Mutating a minibinder against phosphoenolpyruvate--glycerone phosphotransferase

The starting design is a 70-residue helical minibinder, and its target is a phosphoenolpyruvate--glycerone phosphotransferase from Bacillales, possibly just one domain of it. Every structure here, and every rise, fall or tie in affinity, is a computational estimate rather than a measurement.

Target sequence: MRFTTEQAVAWIKRANERIQENREYLTELDQAIGDGDHGINLARGFREAVTALDRGGLDDIGAVFNQTGMTLLSKVGGASGPLYGTAFIKMGGALKGRREIAFSDLAQAIDAAVEGIGMRGKAQPGDKTMLDLWEPFAGFIRGCEHGVDLKAFRDMCENELERIKQLQARRGRASFLGNRSIGHHDPGAVSSWYLFDTLCAILSESGGHDGDDH

Starting design: MEELKKEAKKIVKKYIKNFNEEGMQKDMKKATRRYMKKHGTDKEEELYAFLFSSMAEEMLDYMDDAMPGI

The binder lays its third helix across a largely helical face of the target. Binder residues F52, M55, A56, M59, L60 and M63 cover a patch that includes the target's M70, L73 and I89, while E45, E57 and D64 pair with the target's R99, K90 and R120. Alongside, the binder's F19 sits in a loop over target M70, T71 and S74, and E21 and E22 reach from the second helix to target R55. Each step tests a mutation on the incumbent, the best design so far.

Step 1. With A49K, the binder is predicted to bind the target less avidly. The third-helix alanine only grazes the target's K96 and G97, whereas lysine forms salt bridges with target D59 and D60. However, the binder's E45 loses target R99 and ends up near the like-charged D59, Q25 loses its hydrogen bond to target Q67, and F52 leaves target L58. The new bridges seem to cost more than they return, and alanine stays.

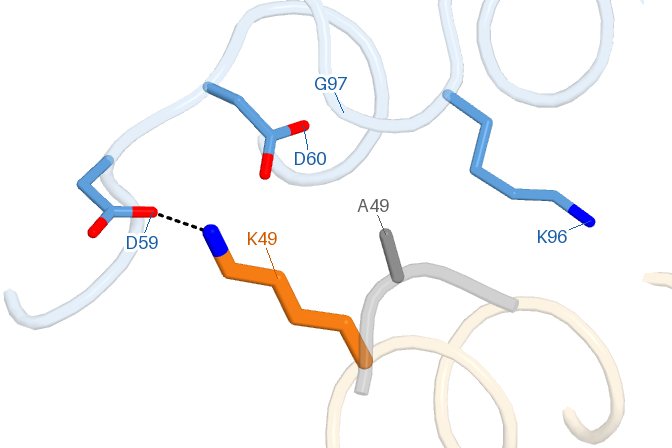
A49K beside target D59, D60, K96 and G97, with the old side chain in gray, the new one in orange and the target's residues in blue. Dashes in these pictures mark polar contacts in a single prediction; only those that persist from model to model count as bonds in the text.

Step 2. For E57F, the predicted outcome is a large loss of affinity. The glutamate forms a salt bridge with target K90, and with phenylalanine the complex cannot be modelled reliably. Lost charge, added bulk or both could be responsible. The mutation is dropped.

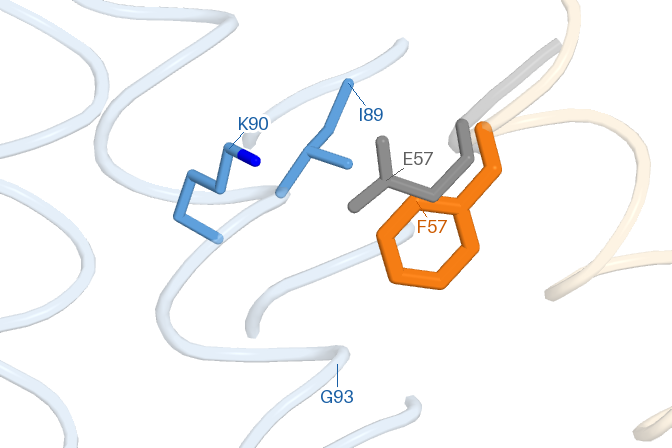
E57F with target I89, K90 and G93.

Step 3. Should F50I be adopted, the target is expected to be held about equally tightly. Either side chain merely brushes target K96, so this third-helix position probably contributes little to the interface. The incumbent keeps its phenylalanine.

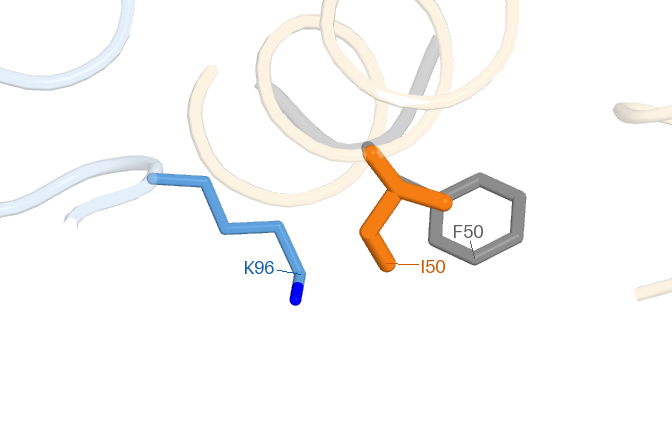
F50I with target K96.

Step 4. Against the incumbent, F52E is computed to bind far more weakly. The ring nestles among target L58, A63, N66, Q67 and M70, and the glutamate variant finds no dependable placement. A carboxylate likely makes a poor substitute for a broad nonpolar surface in this uncharged site. Phenylalanine stays.

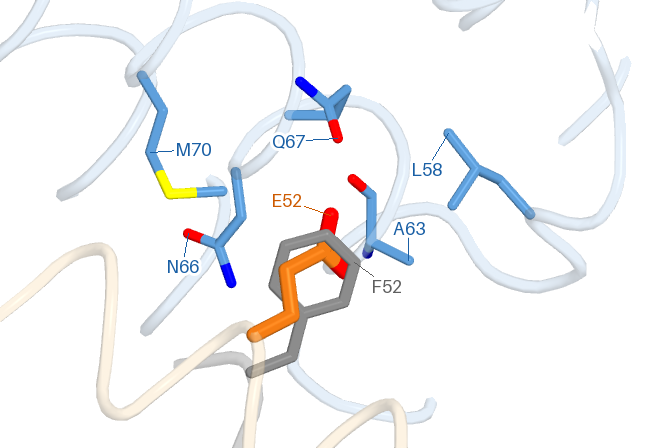
F52E with target L58, A63, N66, Q67 and M70.

Step 5. In the model, E22D seems to disfavor complex formation. The shorter acid still rests against target R55 and keeps the salt bridge. Elsewhere, the binder's M55 leaves target M70, while L60 gains a backbone hydrogen bond to target R120. These shifts do not clearly explain the loss, and E22 is retained.

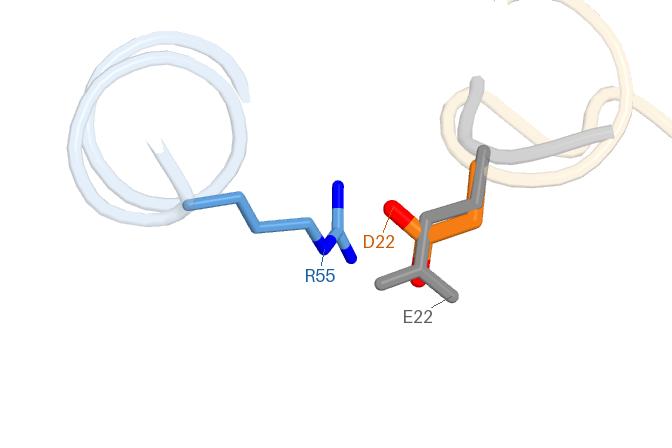
E22D with target R55.

Step 6. What F19Y produces is tighter predicted binding. Tyrosine preserves this loop residue's contacts with target M70, T71 and S74 and adds hydrogen bonds to Q67 and T71. The gain plausibly comes from placing a hydroxyl beside polar partners without giving up the ring. The F19Y design becomes the incumbent.

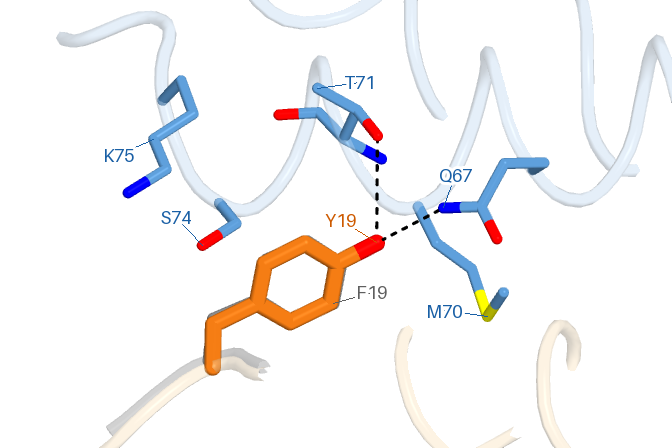
F19Y with target Q67, M70, T71, S74 and K75.

Step 7. With E57Q, the binder is expected to bind much less avidly. Glutamine is nearly the size of glutamate but neutral, and the salt bridge to target K90 gives way to glancing contact with I89 and K90. Taken with step 2, this points to the negative charge as the feature that matters. Glutamate stays.

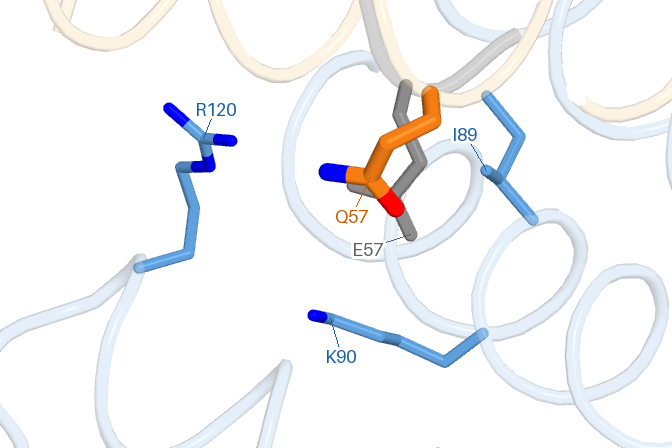
E57Q with target I89, K90 and R120.

Step 8. For Y48S, the prediction is a gain of affinity. Neither tyrosine nor serine at this third-helix position makes lasting contact with the target, and the only other change is that the binder's M55 leaves target M70. The contacts do not explain the gain. The incumbent is now F19Y/Y48S.

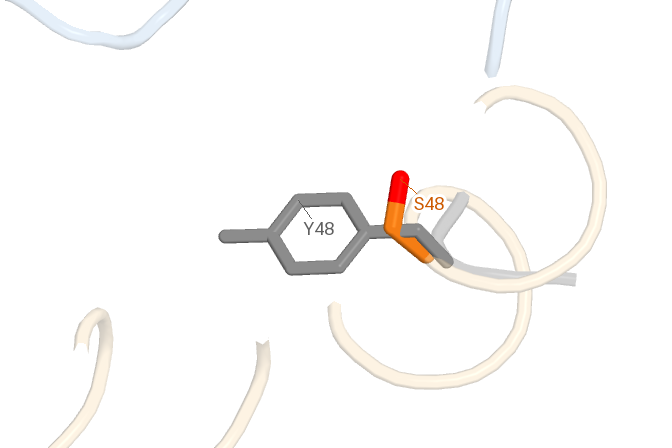
Y48S, with no target residue close enough to be drawn.

Step 9. Should F52D be adopted, the modelled hold on the target weakens. Aspartate touches and hydrogen-bonds to target N66, and the neighboring binder residue S53 also gains a hydrogen bond to it. But the ring's contacts with target L58, A63, Q67 and M70 vanish, and the polar bonds apparently cannot replace them. The mutation is discarded.

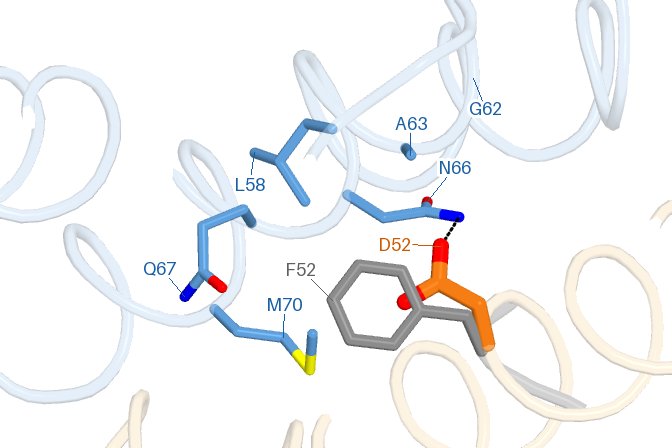
F52D with target L58, G62, A63, N66, Q67 and M70.

Step 10. Set against the incumbent, M63L is computed to be roughly equivalent. Methionine lies against target L73, and leucine keeps that contact while also reaching P82 and R120. Either hydrophobic side chain seems to serve, and touching more residues brings no evident advantage. Methionine remains.

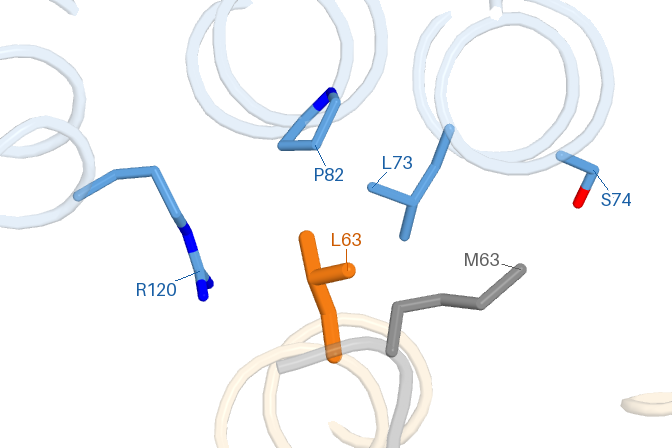
M63L with target L73, S74, P82 and R120.

Step 11. A56D appears, in the model, to strongly disfavor complex formation. Alanine tucks its methyl group against target N66, M70 and I89, in the middle of the interface. Aspartate yields no trustworthy arrangement of the complex, perhaps because it forces a larger, charged group into a close, mostly nonpolar space. Alanine is kept.

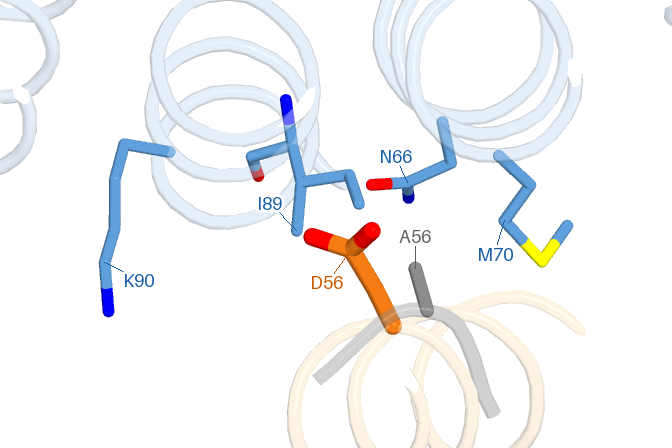
A56D, laid onto the earlier design's pose, with target N66, M70, I89 and K90.

Step 12. What F52E produces, now on the F19Y/Y48S background, is far weaker predicted binding. Of the ring's target partners, glutamate retains only N66. New contacts from the binder's E21 to target R55 and from L60 to target R120 do not compensate. As in steps 4 and 9, lost nonpolar packing is the likely cause, and F52 stays.

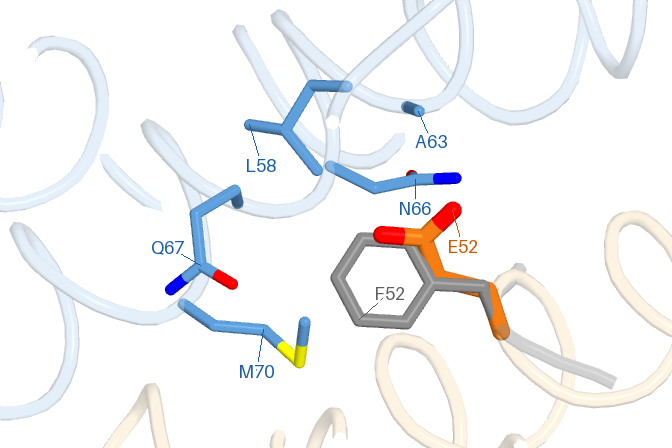
F52E with target L58, A63, N66, Q67 and M70.

Step 13. With E21D, the binder is predicted to bind more avidly. In the incumbent, this second-helix glutamate forms a salt bridge with target R55 and touches A52 and Q67, but it also lies close to the target's negatively charged E48. Aspartate keeps only the bridge. Relief of repulsion plausibly outweighs the lost packing, and the incumbent becomes F19Y/E21D/Y48S.

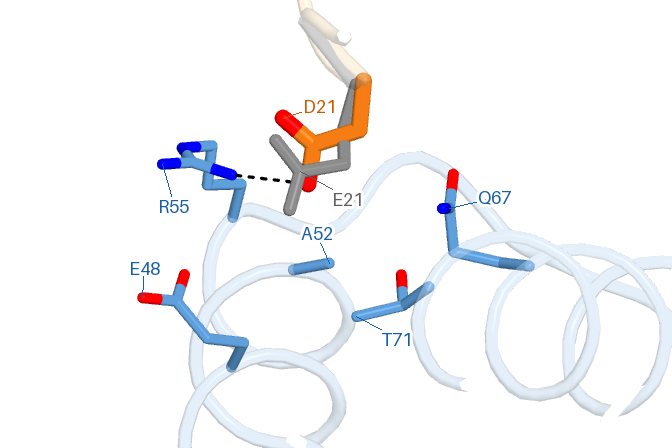
E21D with target E48, A52, R55, Q67 and T71.

Step 14. For A56I, the predicted outcome is a steep loss of affinity. Isoleucine is nonpolar, which should suit target M70 and I89, yet alanine's fit against those residues and N66 gives way to a complex too uncertain to interpret. Since aspartate fares similarly, size is the likely shared problem. Alanine stays.

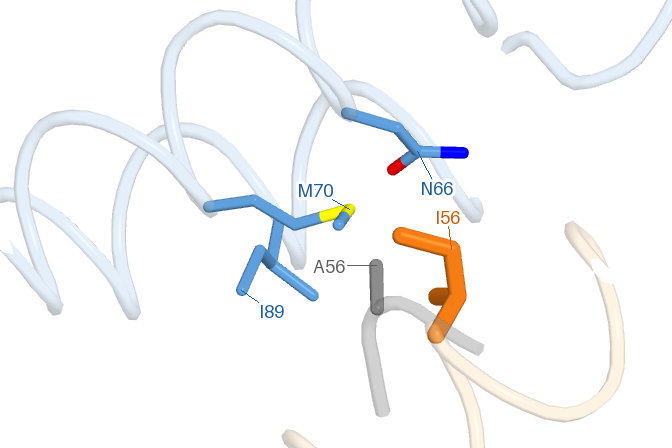
A56I with target N66, M70 and I89.

Step 15. Should M59W be adopted, the target is expected to be held more weakly. Tryptophan meets target M70 and L73, just as methionine does. The binder's Y19 gains contact with target K75 and M24 with target M70, but F52 loses target L58. The bulky ring may nudge the binder out of its best fit, so methionine is retained.

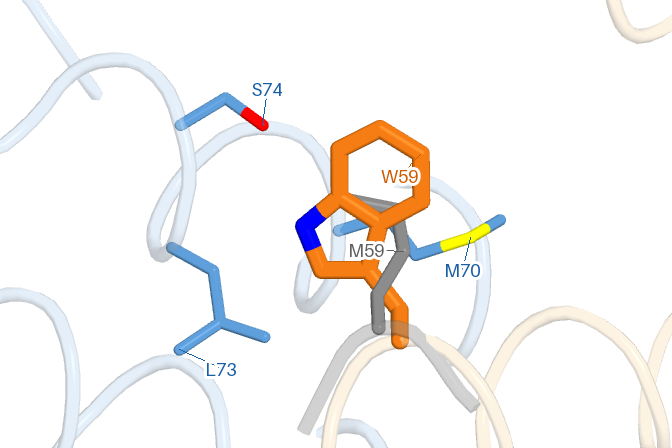
M59W with target M70, L73 and S74.

The best design overall is F19Y/E21D/Y48S. It is predicted to bind far better than the starting design, and its interface is modelled with confidence.

Final design: MEELKKEAKKIVKKYIKNYNDEGMQKDMKKATRRYMKKHGTDKEEELSAFLFSSMAEEMLDYMDDAMPGI

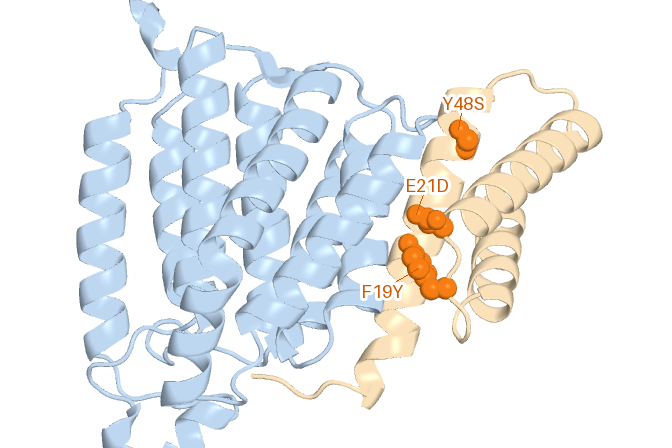
The whole final complex, with the target in pale blue, the binder in pale orange and the side chains that differ from the start as orange spheres.

For this target, the predictions favor a closely fitted hydrophobic helix face around the target's M70, L73 and I89. On the binder, that means an aromatic ring at 52, a small alanine at 56, methionine over tryptophan at 59, and methionine or leucine at 63. The binder's L60 and its D64 bridge to target R120 persist in the final model, though neither is tested.

Around that core, the predictions favor glutamate at binder position 57 for target K90, and tyrosine at 19 for hydrogen bonds to target Q67 and T71. Near target R55, they prefer aspartate at 21, which stays clear of target E48, but glutamate at 22. Serine is favored over tyrosine at 48 for reasons the contacts leave open, while phenylalanine and isoleucine do about equally well at 50. The changes to avoid are acids at 52, larger side chains at 56, loss of the charge at 57, and lysine at 49, whose new salt bridges come with the loss of established contacts.